A glutamate on a strand of TusB, a subunit of a sulfurtransferase complex from Gammaproteobacteria, meets all three binding loops of the nanobody studied here. A leucine from CDR1 rests against it, an arginine from CDR2 pairs with its charge, and a tyrosine from CDR3 gives it a hydrogen bond.

Target: MSSLHTISRSSQHELLQACLKIINPGDEILFIEDGVYYCCDKKSLSLISRDNYVYGLREDLVARGLRDKQDALVEVVGYHKFVELTVQHSKTVSWF

Starting nanobody: EVQLVESGGGLVQPGGSLRLSCAASGFISENALMSWVRQAPGKGLEWIGRINYAGRAKYNPSLKSLVTISRDNSKNTLYLQMNSLRAEDTATYYCATSEYSDYDDYYKDYWGQGTTVTVSS

Structure prediction before any mutation:
């Protein structure tokens, strides 16, 4: 049983850290909306265990001028993959 | 254009270990994922795992304890370490690259020709 964690804000630096305190091995993280600013934050990204795969939503990266500025740790995905991720996990946890 | 050449296959005894290599030539973006896939004789394709440029891998859960994927970006080379090999691991092993396509909202794939591993006493 695994969860998809969506993170939609970056204005509070601690939001990702709060997620990481409860995240389990096999859970995945998807940055959306303003959360995609984390995709460019190497310090924050370095806190994520290698047991947790990390995605950033392409549409939100492009909208903020961040496409191709994201860290190599982040896999860029579109809405089709976002839908697949919500089906692949037993629950989605939203962080905002 | 990207060309992928797998190597390191061959005959190995049950219980043995083997490391496969995939040498890539041509341009491979830092956004590209590199993958291993295998096909046993008479069977369909089985995804083994993929690794991103930063070295973070995602594995097929049924194979996770048996394999390790790594890459050396300075050599543009992908590796598959396999341990405790069994006869059921006999297959042709392919490496592939995938990169997300902004135009099509999916990944574009390039495939190697494969290298054959036979596990037999």
């Amino acid at each position: 049983m695994s969860s998809l964690h969506t993170i939609s804000r970056s204005s509070q630096h601690e939001l990702l850290q709060a997620c990481l305190k409860i995240i389990n091995p096999g859970d995945e993280i998807l940055f959306i909306e303003d959360g995609v600013y984390y995709c460019c934050d190497k310090k924050s990204l370095s806190l994520i265990s290698r047991d947790n795969y990390v995605y950033g939503l392409r549409e939100d990266l492009v909208a903020r001028g961040l496409r191709d500025k994201q860290d190599a740790l982040v896999e860029v995905v579109g809405y089709h993959k976002f839908v697949e991720l919500t089906v692949q996990h037993s629950k989605t946890v939203s962080w905002f | 254009e990207v060309q992928l050449v797998e190597s390191g296959g061959g005959l190995v005894q049950p219980g043995g270990s083997l490391r496969l290599s995939c040498a890539a030539s041509g341009f491979i973006s830092e956004n590209a994922l590199m993958s291993w896939v295998r096909q046993a004789p008479g069977k369909g394709l089985e995804w083994i795992g993929r690794i991103n440029y930063a070295g973070r891998a995602k594995y097929n859960p049924s194979l996770k304890s048996l394999v390790t994927i790594s890459r050396d970006n300075s050599k543009n080379t992908l590796y598959l370490q396999m341990n405790s090999l069994r006869a059921e691991d006999t297959a042709t092993y392919y490496c592939a690259t995938s990169e997300y396509s902004d135009y099509d909202d999916y990944y574009k794939d390039y495939w190697g020709q494969g290298t054959t591993v036979t596990v037999s006493s």

All structures and effects on binding are computed estimates, untested by experiment. Residues are numbered sequentially along each chain, without an antibody scheme. Each mutant is made from the best design so far, called the parent.

## Mutant 1: A54I and K58I

Which binds more strongly, the parent or a mutant with A54I and K58I in CDR2?

Result: The parent is predicted to bind more strongly, and it stays. Its Ala54 lies against target Ala72 and Leu73, while Lys58 forms a salt bridge with target Glu28, touches Tyr53 and hydrogen-bonds to Tyr55. Isoleucine can make neither polar link, but the mutant has no reliable pose, and either change could be responsible.

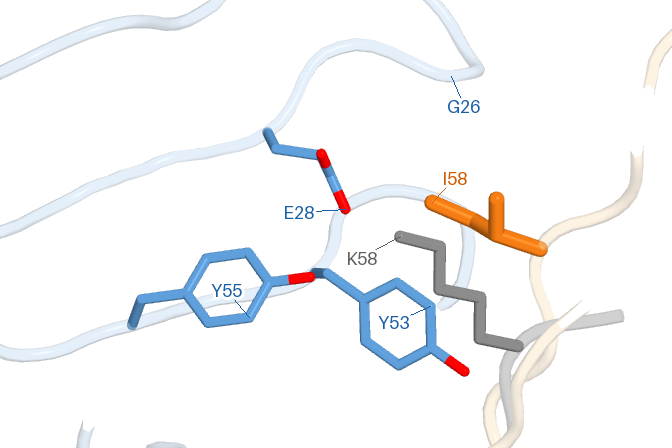
K58I, with the old side chain gray, the new one orange, and target Gly26, Glu28, Tyr53 and Tyr55 blue. In every panel, a dashed line is a polar contact in that particular model; only those that persist from model to model count as bonds in the text.

## Mutant 2: R56T

How would R56T in CDR2 change the interaction?

Result: It is expected to weaken it, so the change is dropped. Binder Arg56 hydrogen-bonds to the target backbone at Ile48, Ser49 and Asn52 and lies along target Arg50, Tyr53 and Leu73. The mutant cannot be placed with confidence, but threonine is probably too short to span this patch.

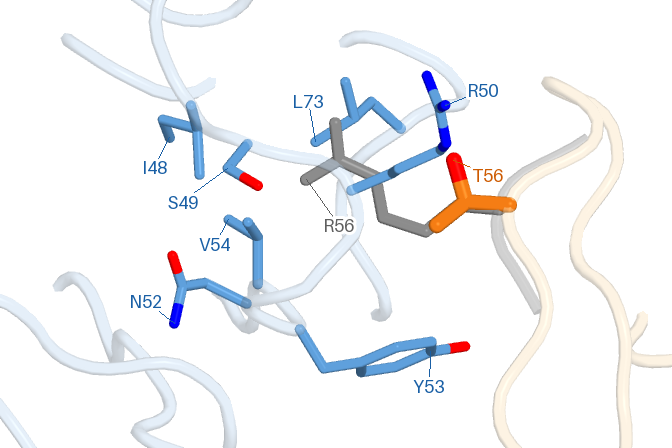
R56T laid onto the parent's pose, near target Ile48, Ser49, Arg50, Asn52 and Leu73.

## Mutant 3: S101N

Is the binder improved by S101N in CDR3?

Result: It appears not; predicted binding is about the same, and the parent stays. Neither serine nor asparagine keeps steady contact with the target here.

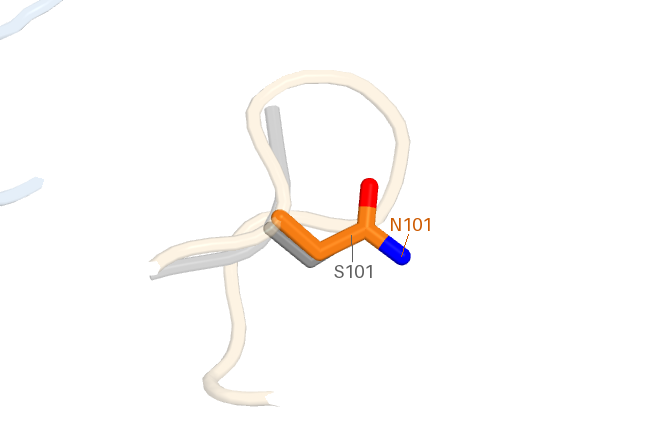
S101N, with no target residue close enough to draw.

## Mutant 4: L33G

Does L33G in CDR1 sacrifice binding strength?

Result: No, predicted strength improves, and this mutant becomes the parent. Leucine rests on target Glu75, the glutamate shared by the three loops, whereas glycine only grazes it and target Tyr53. Nearby, binder Asn31 gives up a hydrogen bond to target Asp68, settles against Gln70 and gains hydrogen bonds to the backbone of Asp71 and Val74. Removing a greasy side chain from beside a charge may let CDR1 seat more closely.

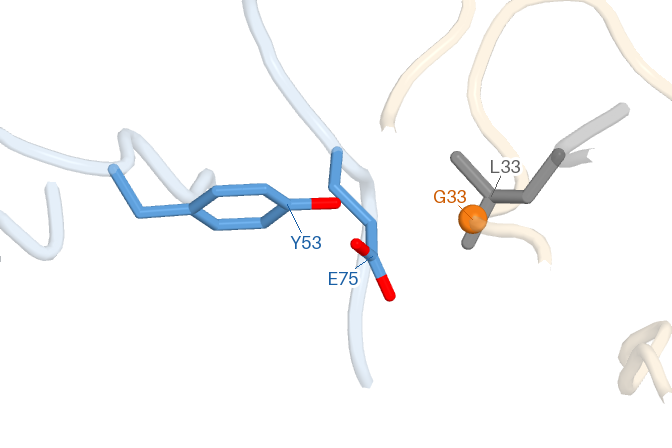
L33G beside target Tyr53 and Glu75.

## Mutant 5: K58R

What does K58R in CDR2 do to affinity?

Result: It lowers predicted affinity, so lysine stays. Arginine keeps the salt bridge to target Glu28, the hydrogen bond to Tyr55 and the contact with Tyr53, and it also presses on Glu28. These contacts do not explain the loss.

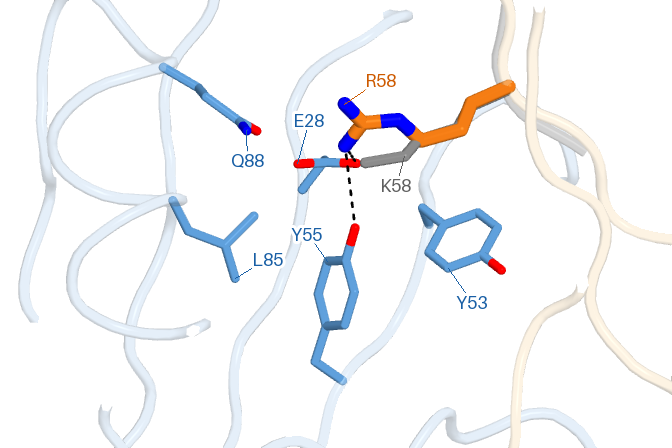
K58R among target Glu28, Tyr53, Tyr55, Leu85 and Gln88.

## Mutant 6: N31Y and R56T

Set N31Y with R56T against the parent: which binds more strongly?

Result: The parent, by a wide predicted margin, and it is retained. Binder Asn31 hydrogen-bonds to target Gln70 and to the backbone of Asp71 and Val74, an arrangement that a bulky tyrosine is unlikely to copy. No dependable pose emerges, and since R56T is unfavorable alone in mutant 2, the share due to N31Y is unknown.

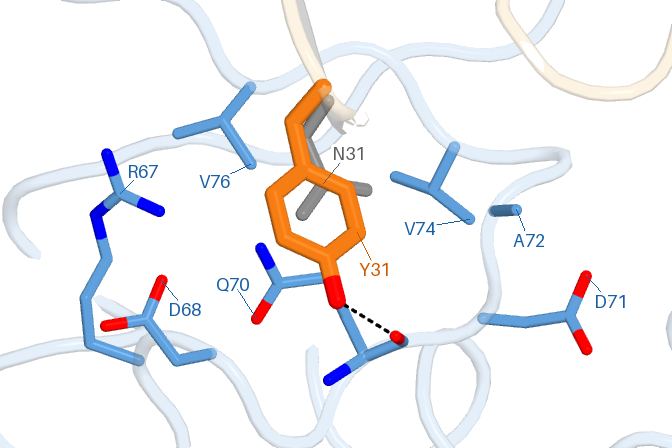
N31Y near target Gln70, Asp71, Val74 and Val76.

## Mutant 7: N31K and Y53F

How would N31K in CDR1 and Y53F in CDR2 alter the interaction?

Result: They are predicted to weaken it greatly, and neither is kept. Lys31 only brushes target Asp68 and Gln70, losing the asparagine's hydrogen bonds. Binder position 53 skims target Ala72 with either ring. The contacts point toward N31K, although the pair does not isolate it.

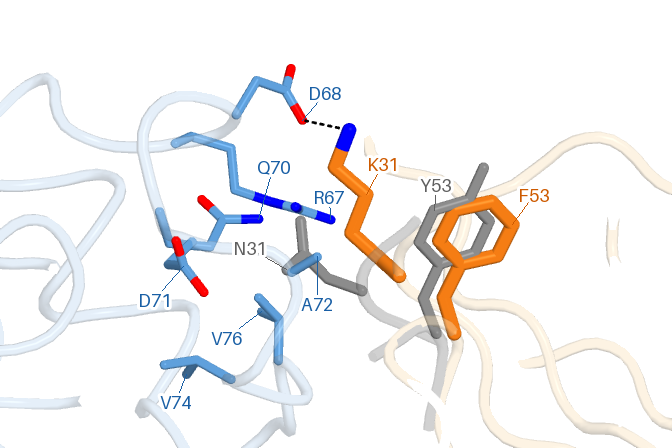
N31K and Y53F near target Asp68, Gln70, Asp71, Ala72 and Val74.

## Mutant 8: N31R and K58R

Is the binder improved by N31R together with K58R?

Result: It appears not; modelled binding worsens sharply, and the parent stays. The mutant has no trustworthy pose. K58R is already unfavorable alone, and a long cation at binder position 31 may also disrupt the short-range hydrogen bonds to the target backbone.

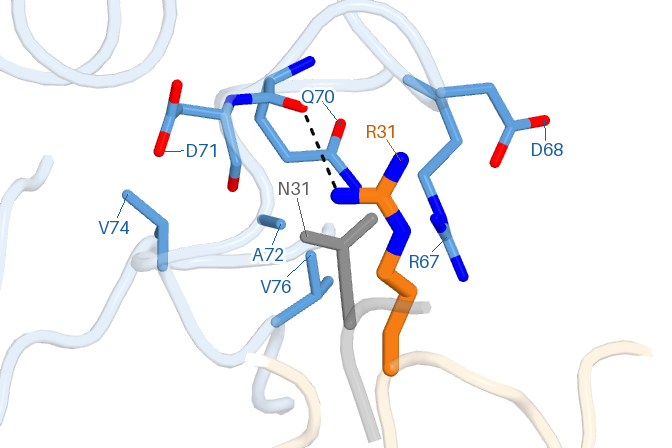
N31R near target Arg67, Asp68, Gln70, Asp71 and Val74.

## Mutant 9: N52P and Y100F

Do N52P in CDR2 and Y100F in CDR3 sacrifice binding strength?

Result: Yes, much of the predicted strength is lost, so both are discarded. Binder Asn52 touches target Tyr53 and hydrogen-bonds to it and to the Leu73 backbone, while binder Tyr100 leans on target Arg58. Proline cannot donate hydrogen bonds and restricts the loop, whereas phenylalanine keeps the ring. N52P is thus the likelier cause, but the changes are not separated and the mutant's placement is uncertain.

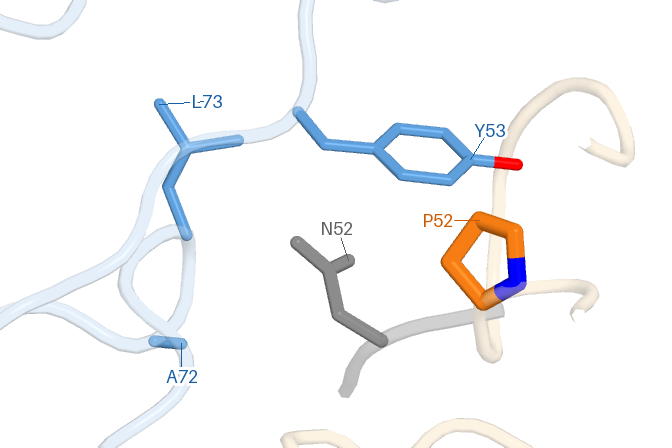
N52P beside target Tyr53, Ala72 and Leu73.

## Mutant 10: G55E

What does G55E in CDR2 do to affinity?

Result: It leaves computed affinity about unchanged, and glycine stays. The hydrogen bond to target Arg50 uses the binder's backbone, so glutamate makes it too. Neighboring binder Ala54 loses contact with target Ala72 at no evident cost.

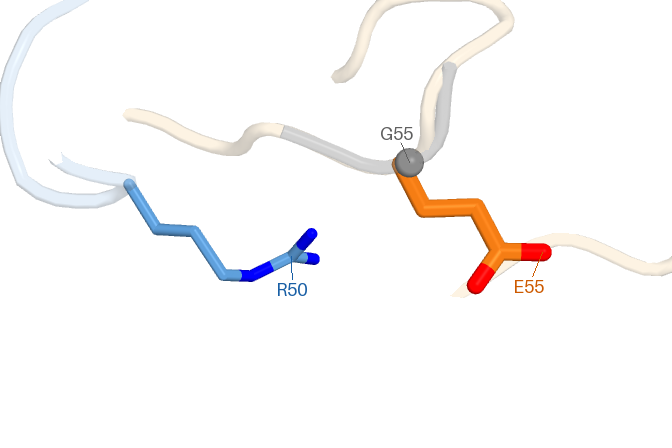
G55E beside target Arg50.

## Mutant 11: R56Y

Which binds more strongly, the parent or its R56Y mutant?

Result: The mutant is predicted to be stronger and becomes the parent. Tyr56 keeps the hydrogen bond to the target backbone at Ile48, gives up those at Ser49 and Asn52, and lies against Ile48, Ser49, Arg50 and Leu73. Binder Ala54 again slips off target Ala72. A broad, rigid ring may cover this loop surface better than flexible arginine, while threonine would cover too little.

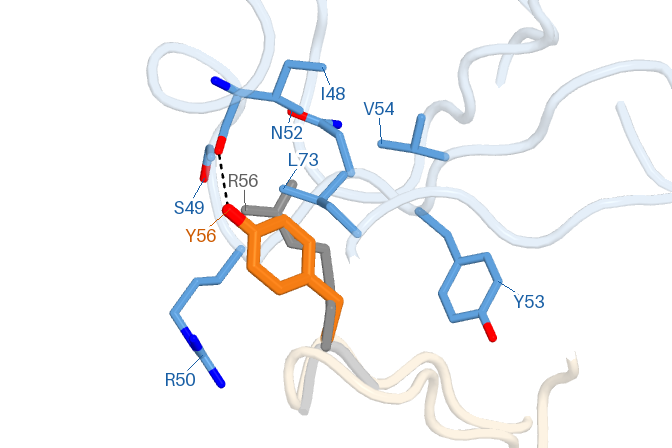
R56Y among target Ile48, Ser49, Arg50, Asn52 and Leu73.

## Mutant 12: G33I

How would G33I in CDR1 change the interaction?

Result: It is expected to weaken it severely, so glycine remains. Gly33 makes only glancing contact with target Tyr53 and Glu75, and the isoleucine mutant finds no convincing pose. With leucine also trailing glycine, bulky hydrophobic side chains here seem to obstruct the loop's approach.

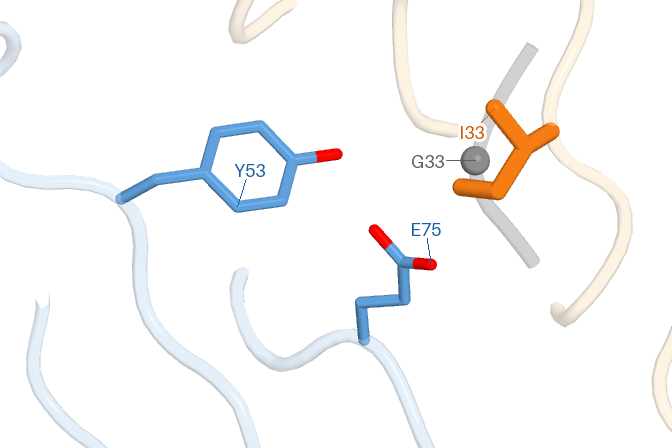
G33I beside target Tyr53 and Glu75.

## Mutant 13: A54V and S101N

Is the binder improved by A54V in CDR2 with S101N in CDR3?

Result: It appears so; predicted binding strengthens, and both changes enter the parent. Ala54 touches only target Leu73, but valine reaches Ala72 as well. Asn101 still has no steady partner, though binder Tyr100 gains contact with target Gly78. Since S101N alone is neutral in an earlier parent, valine's better coverage of this hydrophobic patch is the likelier explanation. Isoleucine at 54 appears only alongside K58I, so the size limit is unknown.

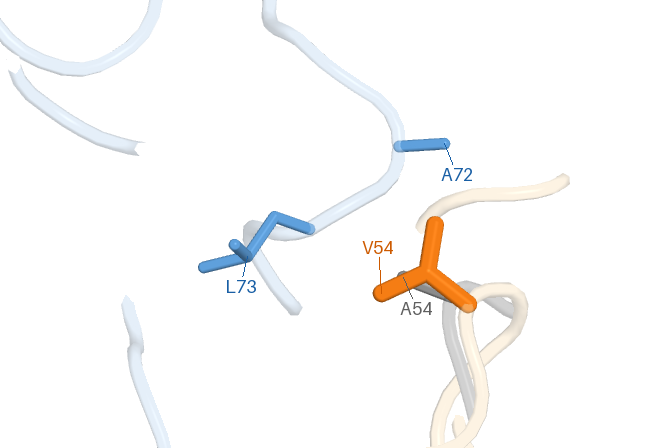
A54V beside target Ala72 and Leu73.

## Mutant 14: Y53K

Does Y53K in CDR2 sacrifice binding strength?

Result: Yes, predicted strength falls steeply, and tyrosine stays. The ring rests on target Ala72, whereas lysine finds no lasting contact, perhaps because a flexible, charged chain suits this nonpolar spot poorly. Binder Asp102 also stops packing against target Arg67. A hydrogen bond from binder Tyr100 to target Arg58 and a contact from binder Tyr107 to target Lys81 appear but do not compensate.

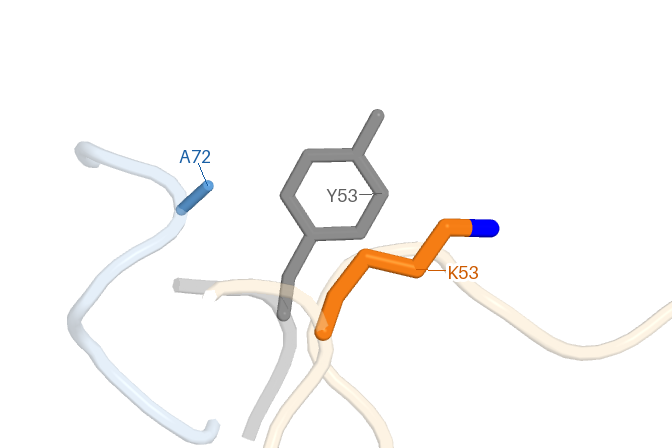
Y53K beside target Ala72.

## Mutant 15: N31R

What does N31R alone do to affinity?

Result: It greatly lowers predicted affinity and is rejected. Arginine lies against target Asp68 and Gln70 and hydrogen-bonds to their backbone, but loses the links to Asp71, Val74 and Val76 and brings its positive charge near Arg67. Binder Glu30 also leaves target Ala72. The compact, neutral asparagine appears to fit where a long cation cannot.

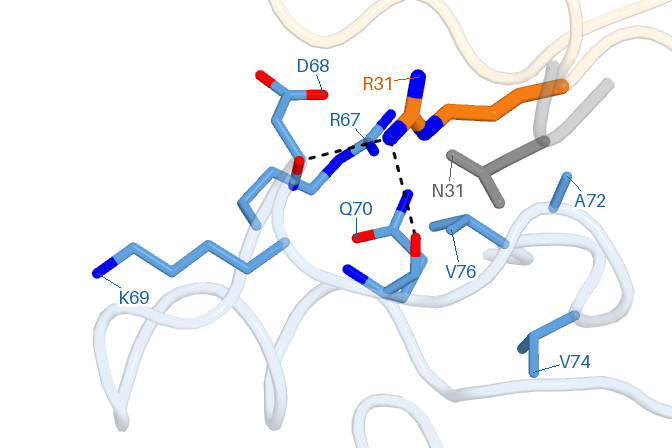
N31R among target Arg67, Asp68, Gln70, Val74 and Val76.

## Mutant 16: A32S

Compare A32S in CDR1 with the parent: which binds more strongly?

Result: Neither; they are predicted to be about equivalent, and the parent stays. Alanine has no steady target contact, and serine only grazes target Glu75. Binder Asp102 loses its packing against target Arg67 with little apparent effect.

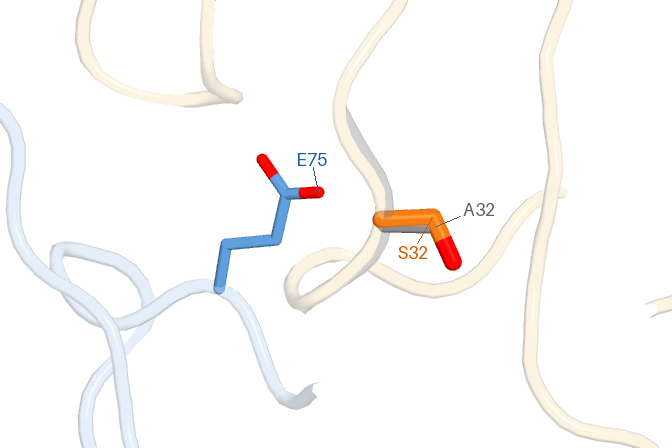
A32S near target Glu75.

## Mutant 17: I28T and D102F

How would I28T in CDR1 and D102F in CDR3 change the interaction?

Result: They are predicted to weaken it greatly, and neither is kept. Binder Ile28 has no regular target partner, but Asp102 forms salt bridges with target Arg58 and Arg67, which phenylalanine cannot do. Losing that charge is a plausible cause, though the mutant lacks a reliable pose and I28T may contribute.

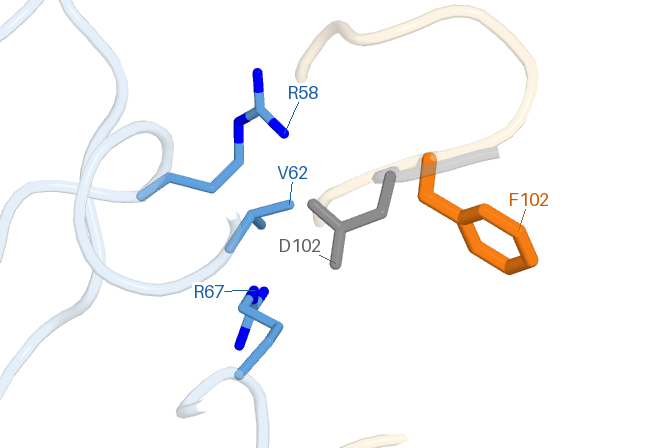
D102F laid onto the parent's pose, near target Arg58, Val62 and Arg67.

## What the target wants

The best design is mutant 13, carrying L33G, A54V, R56Y and S101N. It is predicted to bind far better than the start, with moderate confidence in its modelled interface.

Final nanobody: EVQLVESGGGLVQPGGSLRLSCAASGFISENAGMSWVRQAPGKGLEWIGRINYVGYAKYNPSLKSLVTISRDNSKNTLYLQMNSLRAEDTATYYCATSEYNDYDDYYKDYWGQGTTVTVSS

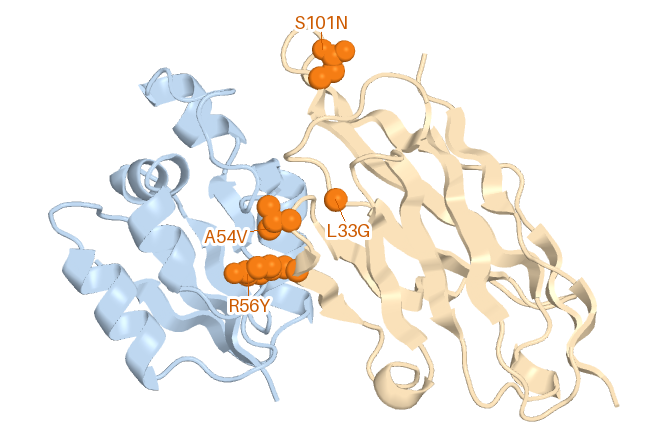
The final complex, with the target pale blue, the binder pale orange and side chains that differ from the start as orange spheres.

In CDR1, the predictions favor a close fit to the target stretch from Gln70 to Val76. Binder Asn31 supplies a compact amide that hydrogen-bonds to the target backbone, and Gly33 seems to leave it room.

In CDR2, they favor covering target Ala72, Leu73 and the loop from Ile48 to Arg50 with rings and modest hydrophobic bulk: tyrosine at binder positions 53 and 56, and probably valine at 54. Binder Asn52 adds another hydrogen bond to the target backbone. Charge pairs complete the modelled interface, joining binder Arg50 to target Glu75, binder Lys58 to target Glu28, binder Asp102 to target Arg58 and Arg67, and binder Asp105 to target Arg58.

Binder positions 32, 55 and 101 tolerate the changes tried, without clear gain alone. The predictions argue against long or positive side chains at 31, hydrophobic bulk at 33, lysine at 53, a short side chain at 56 and even the conservative arginine at 58. Less certainly, because the evidence comes from paired changes, they disfavor proline at 52 and removing the charge at 58 or 102.